The target was a Tyr recombinase domain-containing protein, and the starting design was a 79-residue minibinder. All structures and binding outcomes were estimated by computation, and none was measured.

Target sequence: MNLEQHDTRDDMKVWLSIGEVEELLDAADSQQKRIALSLGAHCGLRSHEVLDVAPEHVVDTDAGPMLRVWHGKGDKYRETPIPRDLFTTVRTLDEFRDAPSSDSLLNITSTRSLRRWVESTAEQLADDTGERGWRYLSFHDLRRTWATNLRSADVDAMLVCDWGGWNDLETFLDHYKGKHSPDAQKRERGKADWL

Starting binder sequence: MSYEEMLEILEEGADNPGKYSEEELEAIFRAGFNFWFRLVLNGFKKEAKIMAEKILRFAEKSGNEGLAKIFEQYLKKNQ

Backbone model:
């Protein structure tokens, strides 16, 4: 993971590698928590957007599986890619749950509960791995990780900006400011044989 | 594509927006946006500002009000 001091806070910004994202998802102790964290880390959702996700919002398109975000910042609609395995999980849960497809997927109703899920999962990882950096992880860091890992894979920046629903370029740029992804740093380090 | 070539594409597109299909206009926006983004991340502040000014003009002339608003706000903050 990469850490950076917040400009105005006694806290750290966190960027996870793709492998560390998988460690986080595997450490989640319920399917509800795993889905919530995956919506942040793999779909780029904001914490309040995660609470609104319903099974009818996942759709299969010619461009692949997509998640429709109906109430983004400023009540603006957008679409973002969703991993095929998460799409299948959501569809399967919808089929077997006794609730309308329009009802929220998650049982929690507050961003405070979502924050607690991130903190508890990350605390367990910090204890299990000895990596103190896990204790700084916030839900917003999953969105930072999502944007940075897509850019490190050379995904078009305008497309990432659209998928993430940023209306302010300074806010968009802040997800990259001062740090490169762990995978990008590993790639560039490898060009220097003495490191 | 060079920095000067990207500026010329944006300027030509802003001068002649009716020459291009919607798909072609989007391709020009995408190329300009990605070039601007790389300039910002690599610390080329002067070049990034000039590129953003050309993107704004292109957005205005081609009727993309959303992108015009976003780049206008960016430029005000980075005067």
């Amino acid at each position: 993971m990469n850490l950076e001091q917040h400009d105005t806070r006694d806290d750290m910004k966190v960027w996870l590698s793709i492998g560390e994202v998988e460690e986080l998802l595997d450490a989640a102790d319920s399917q509800q928590k795993r889905i919530a964290l995956s919506l942040g880390a793999h779909c780029g959702l904001r914490s309040h957007e995660v609470l609104d996700v319903a099974p009818e919002h996942v759709v299969d398109t010619d461009a692949g599986p997509m998640l429709r975000v109906w109430h983004g910042k400023g009540d603006k609609y957008r679409e973002t890619p969703i991993p095929r395995d998460l799409f299948t999980t959501v569809r399967t849960l919808d089929e077997f749950r006794d609730a309308p497809s329009s009802d929220s997927l998650l049982n929690i109703t507050s961003t405070r509960s979502l924050r607690r899920w991130v903190e508890s999962t990350a605390e367990q990882l910090a204890d299990d791995t000895g990596e103190r950096g896990w204790r700084y992880l916030s839900f917003h860091d999953l969105r930072r990780t999502w944007a940075t890992n897509l850019r490190s894979a050379d995904v078009d920046a305008m497309l990432v900006c659209d998928w993430g629903g940023w209306n302010d370029l300074e806010t968009f740029l802040d997800h990259y400011k001062g740090k490169h992804s762990p995978d990008a740093q590993k790639r560039e380090r490898g060009k220097a044989d003495w490191l | 594509m060079s920095y000067e070539e990207m500026l010329e594409i944006l300027e030509e597109g802003a001068d002649n927006p009716g020459k291009y299909s919607e798909e072609e206009l989007e391709a020009i926006f995408r190329a300009g946006f990605n070039f601007w983004f790389r300039l910002v991340l690599n610390g080329f502040k002067k070049e990034a500002k000039i590129m953003a000014e050309k993107i704004l003009r292109f957005a205005e002339k081609s009727g993309n009000e959303g992108l015009a608003k976003i780049f206008e706000q960016y430029l005000k903050k980075n005067q």

The site was a largely helical patch of the target, where hydrophobic residues including A157, M158, L169, F172 and L173 lay alongside the acidic D156, D168 and E170. The binder met it with helices 2 and 4.

## Mutant 1

When introduced into the binder, W to R at position 36 greatly impaired predicted binding. The tryptophan, on helix 2, had rested against target L169 and L173, whereas the mutant could not be placed reliably. A charged side chain was probably a poor partner for two leucines.

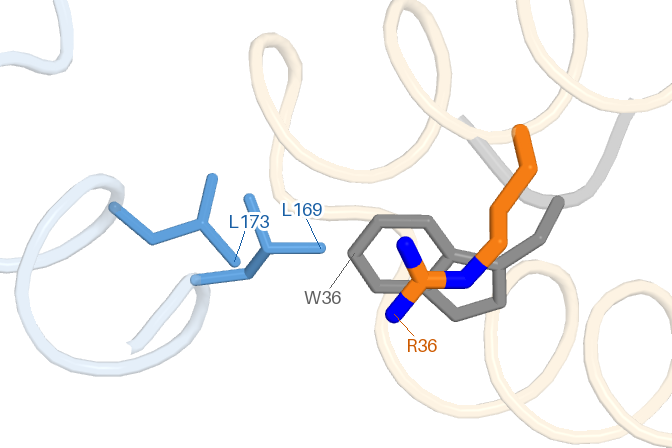
W to R at position 36 beside target L169 and L173, with the old side chain gray, the new one orange and target residues blue. Each close-up shows one of several predicted models, with close polar atoms joined by dashes; the description keeps to bonds found in a majority of the models.

## Mutant 2

The binder bearing R to F at position 30 was predicted to fall far below the starting design. The arginine, on helix 2, had formed a salt bridge with target D156, which phenylalanine could not supply. No dependable binding mode emerged.

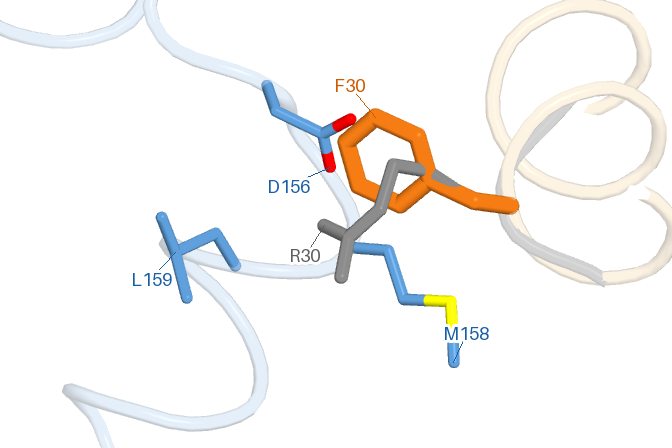
R to F at position 30, overlaid on the earlier pose, with target D156, M158 and L159.

## Mutant 3

Introducing L to E at position 67 sharply lowered predicted affinity. The leucine, on helix 4, had only grazed target M158, and the mutant's placement was uncertain. Losing so slight a contact hardly explained the result, but an added negative charge may have been unwelcome near an acidic site.

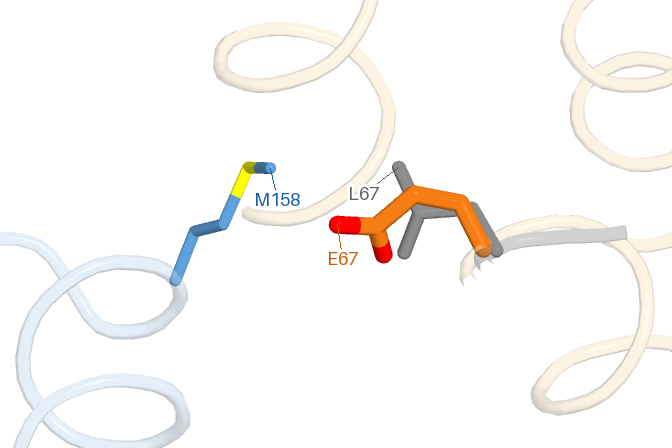
L to E at position 67, overlaid on the earlier pose, with target M158.

## Mutant 4

Together, R to K at position 38 and K to R at position 77 were expected to lower binding. Binder R38 had made no lasting target contact, while K77 had formed a salt bridge with target D168. Both edits preserved charge, yet the complex was poorly defined, and neither could be singled out as the cause.

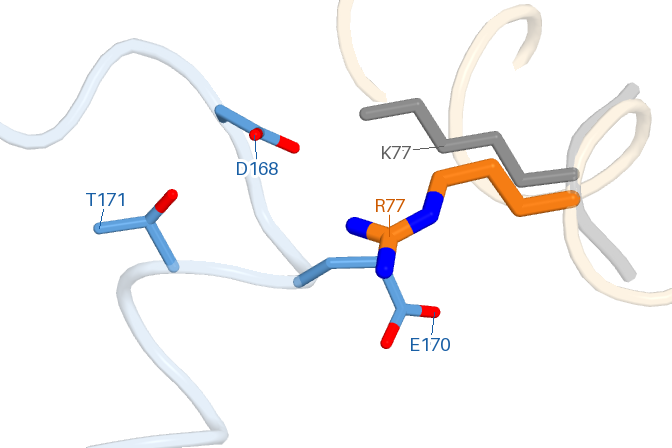
K to R at position 77, overlaid on the earlier pose, with target D168, E170 and T171.

## Mutant 5

When introduced together, W to F at position 36 and F to V at position 37 impaired predicted binding. Binder W36 had covered target L169 and L173, and F37 had touched target R151, A157, F172, L173 and Y176. The mutant had no reliable fit. Both side chains shrank, but their separate effects could not be read from this pair.

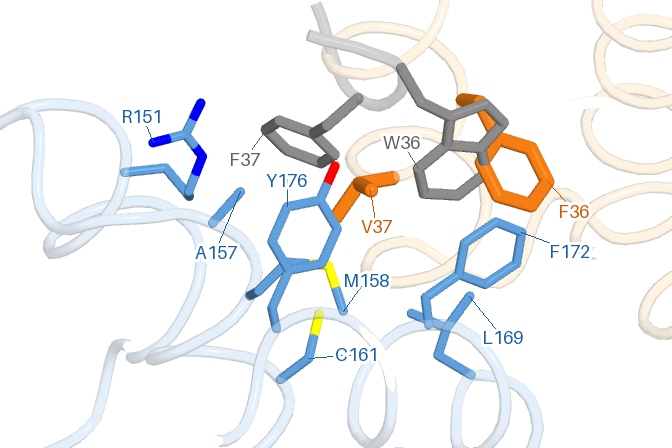
W to F at position 36 and F to V at position 37, with target residues including R151, A157, L169, F172 and Y176.

## Mutant 6

The binder bearing R to E at position 30 greatly underperformed the starting design in the predictions, and its orientation was unresolved. The edit replaced the salt-bridge partner of target D156 with a like charge, plausibly turning attraction into repulsion.

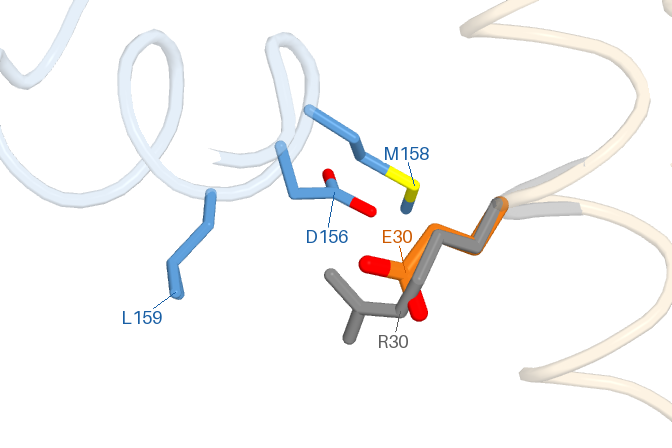
R to E at position 30, overlaid on the earlier pose, with target D156, M158 and L159.

## Mutant 7

Introducing F to L at position 33 and W to I at position 36 greatly lowered computed affinity. Binder F33 had nestled among target A157, M158, C161, L169 and F172, with W36 against L169 and L173. No convincing complex was obtained. The smaller aliphatic pair probably covered this hydrophobic surface less well, though each edit's share was unknown.

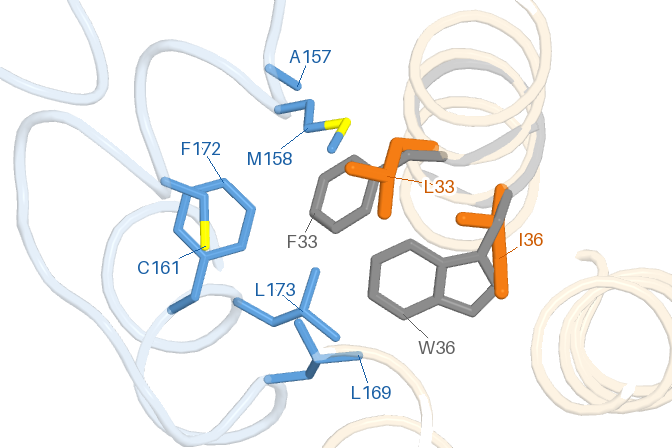
F to L at position 33 and W to I at position 36, overlaid on the earlier pose, with target A157, M158, C161, L169, F172 and L173.

## Mutant 8

Introducing K to Y at position 77 was predicted to lower binding. The mutant's geometry was uncertain, but neutral tyrosine could not reproduce the lysine's salt bridge with target D168, which may have contributed. Charge was not necessarily sufficient, since mutant 4 had kept it and also fallen behind, albeit with a second edit.

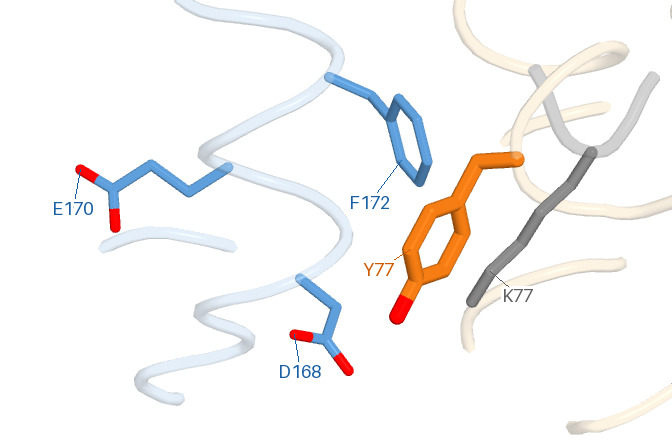
K to Y at position 77, with target D168, E170 and F172.

## Mutant 9

When introduced into the binder, R to Q at position 30 severely impaired modelled binding and left no trustworthy pose. Glutamine, polar but neutral, joined phenylalanine and glutamate as a poor substitute, suggesting that the positive charge facing target D156 mattered.

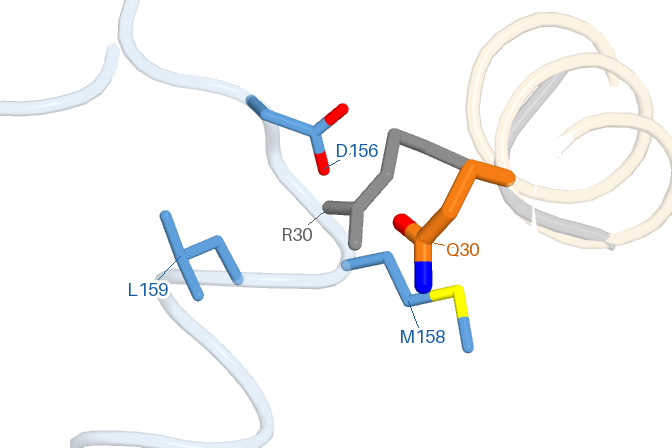
R to Q at position 30, overlaid on the earlier pose, with target D156, M158 and L159.

## Mutant 10

The binder bearing W to F at position 36 was predicted to underperform the starting design, which remained the best design so far. Its contacts could not be established, but the smaller ring probably spanned target L169 and L173 less fully. This edit alone might therefore have accounted for the loss in mutant 5.

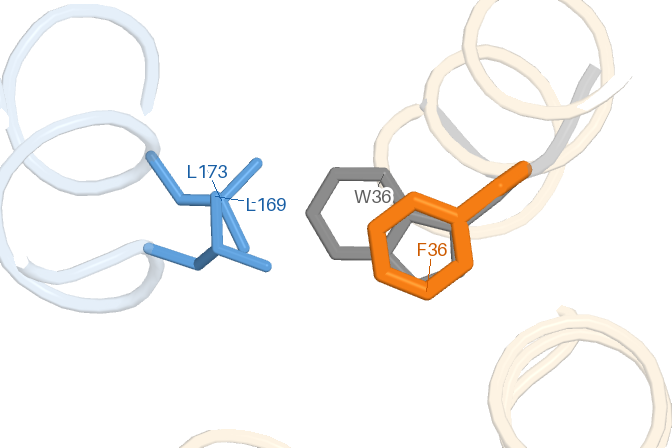
W to F at position 36, overlaid on the earlier pose, with target L169 and L173.

## Mutant 11

Introducing F to L at position 29 greatly raised predicted affinity, and the edit was carried forward. Both side chains lay against target M158 from helix 2, so the contacts alone did not explain the gain. The smaller leucine may have fitted the methionine with less crowding.

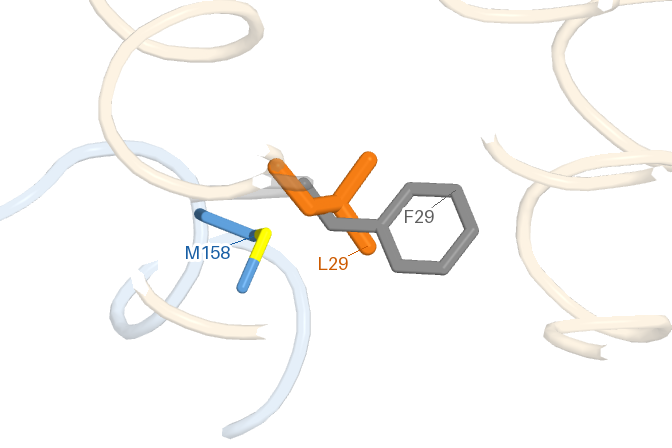
F to L at position 29, with target M158.

## Mutant 12

Introducing I to Q at position 70 was predicted to raise binding over mutant 11, and this edit was also kept. The isoleucine, on helix 4, had leaned on target N167 and L169. Glutamine retained the L169 contact and formed a hydrogen bond to the backbone of target W166. That bond, unavailable to a hydrocarbon side chain, was the likely source of the gain.

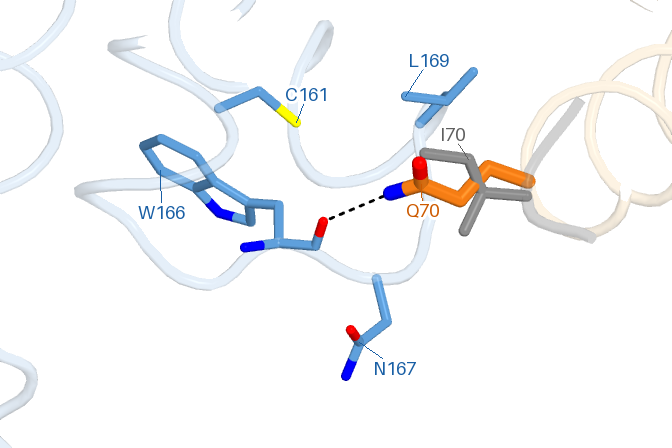
I to Q at position 70, with target C161, W166, N167 and L169.

## Mutant 13

When introduced into mutant 12, N to H at position 78 had no clear effect on predicted binding and was not retained. Both residues formed a hydrogen bond with target E170. Histidine also rested against that glutamate, apparently to little benefit.

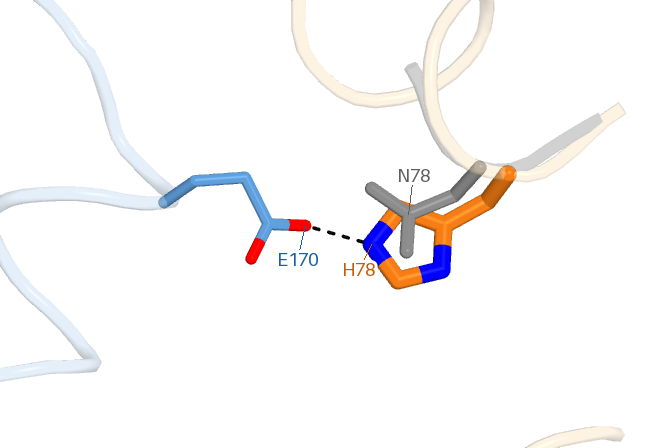
N to H at position 78, with target E170.

## Mutant 14

The binder bearing F to V at position 37 and L to R at position 67 was predicted to outperform the best design so far, and both edits were carried forward. Valine kept contact with target A157 and Y176 but gave up R151, F172 and L173, while binder L41 gained a contact with target K177. Where leucine had only brushed target M158, arginine lay against it and formed a salt bridge with target D162.

That acidic partner offered a plausible reason for both this gain and the loss with glutamate in mutant 3. Neither edit was tested alone, however, so the credit belonged to the pair.

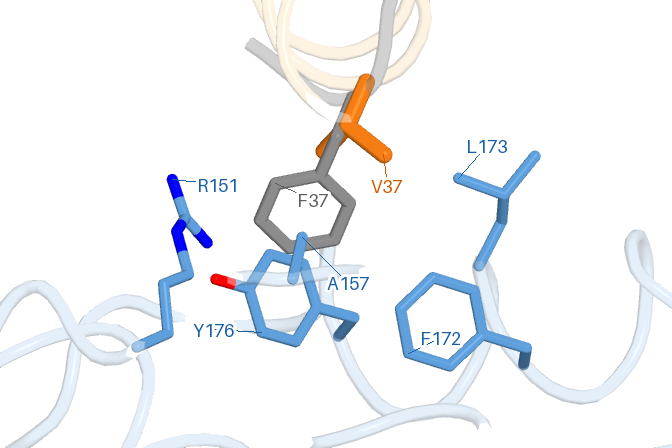
F to V at position 37, with target R151, A157, F172, L173 and Y176.

## Mutant 15

Introducing N to Q at position 42 kept predicted affinity about level with mutant 14, and the edit was set aside. Neither amide made a persistent target contact from this helix 2 position, consistent with the lack of effect.

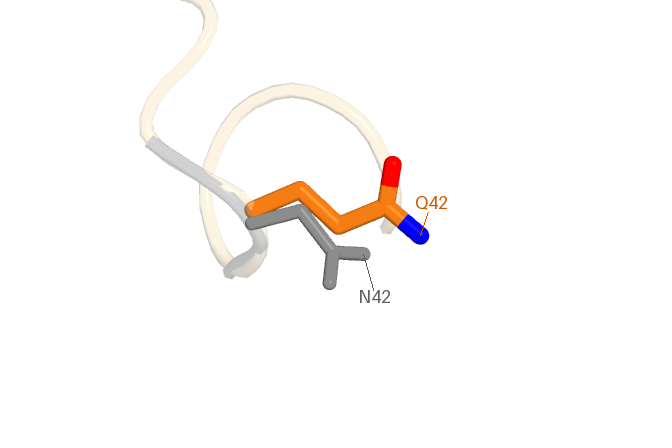
N to Q at position 42, with no target residue close enough to be drawn.

## Mutant 16

Introducing R to T at position 30 was expected to lower binding relative to the best design so far, and arginine was retained. It had lain against target D156 and M158 and formed a salt bridge with D156, whereas threonine scarcely reached either. The loss of both length and charge was the probable cause, in keeping with the earlier substitutions here.

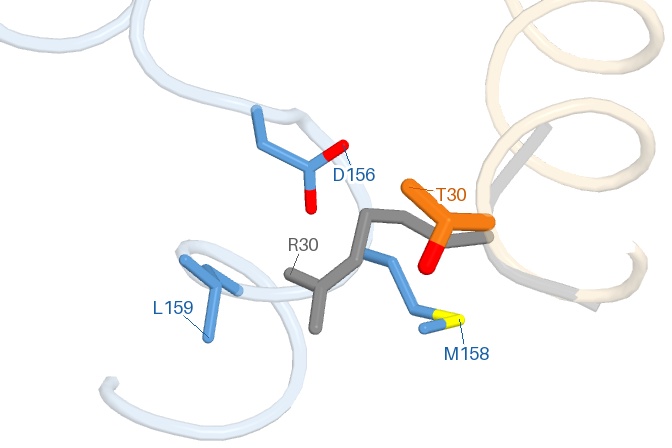
R to T at position 30, with target D156, M158 and L159.

## Final design

The best design overall was mutant 14, which had a confidently modelled interface and was predicted to bind far better than the start. It carried F to L at position 29, F to V at position 37, L to R at position 67 and I to Q at position 70.

Final binder sequence: MSYEEMLEILEEGADNPGKYSEEELEAILRAGFNFWVRLVLNGFKKEAKIMAEKILRFAEKSGNEGRAKQFEQYLKKNQ

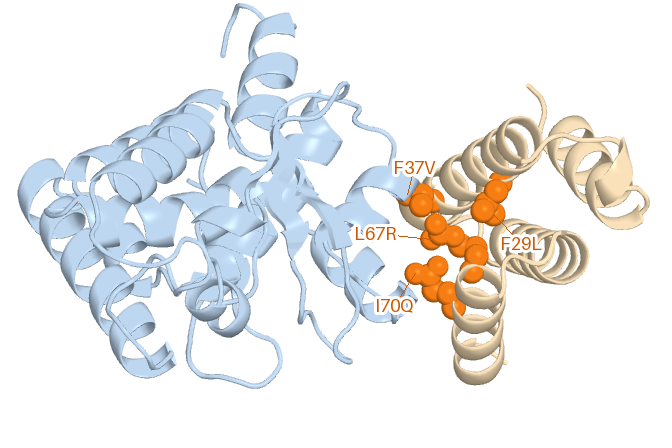
The final complex, with the target pale blue, the binder pale orange and side chains that differ from the start as orange spheres.

The predictions favored a hydrophobic center on binder helix 2, with aromatic F33 among target A157, M158, C161, L169 and F172, and the broad W36 across target L169 and L173. Bulk was not needed everywhere: leucine was preferred to phenylalanine at position 29, and valine served at 37 when paired with arginine at 67. Binder V40, L41, F71 and Y74 added further packing but were not varied.

Around this center, the favored design matched target acids with positive side chains, pairing binder R30, R67 and K77 with target D156, D162 and D168, respectively. Polar residues supplied hydrogen bonds, from binder Q70 to the target W166 backbone, from the unvaried N34 to target D156 and the A157 backbone, and from asparagine or histidine at 78 to target E170. The predictions argued against replacing arginine at binder position 30, shrinking or charging the side chain at 36, placing an acid at 67, or putting tyrosine at 77.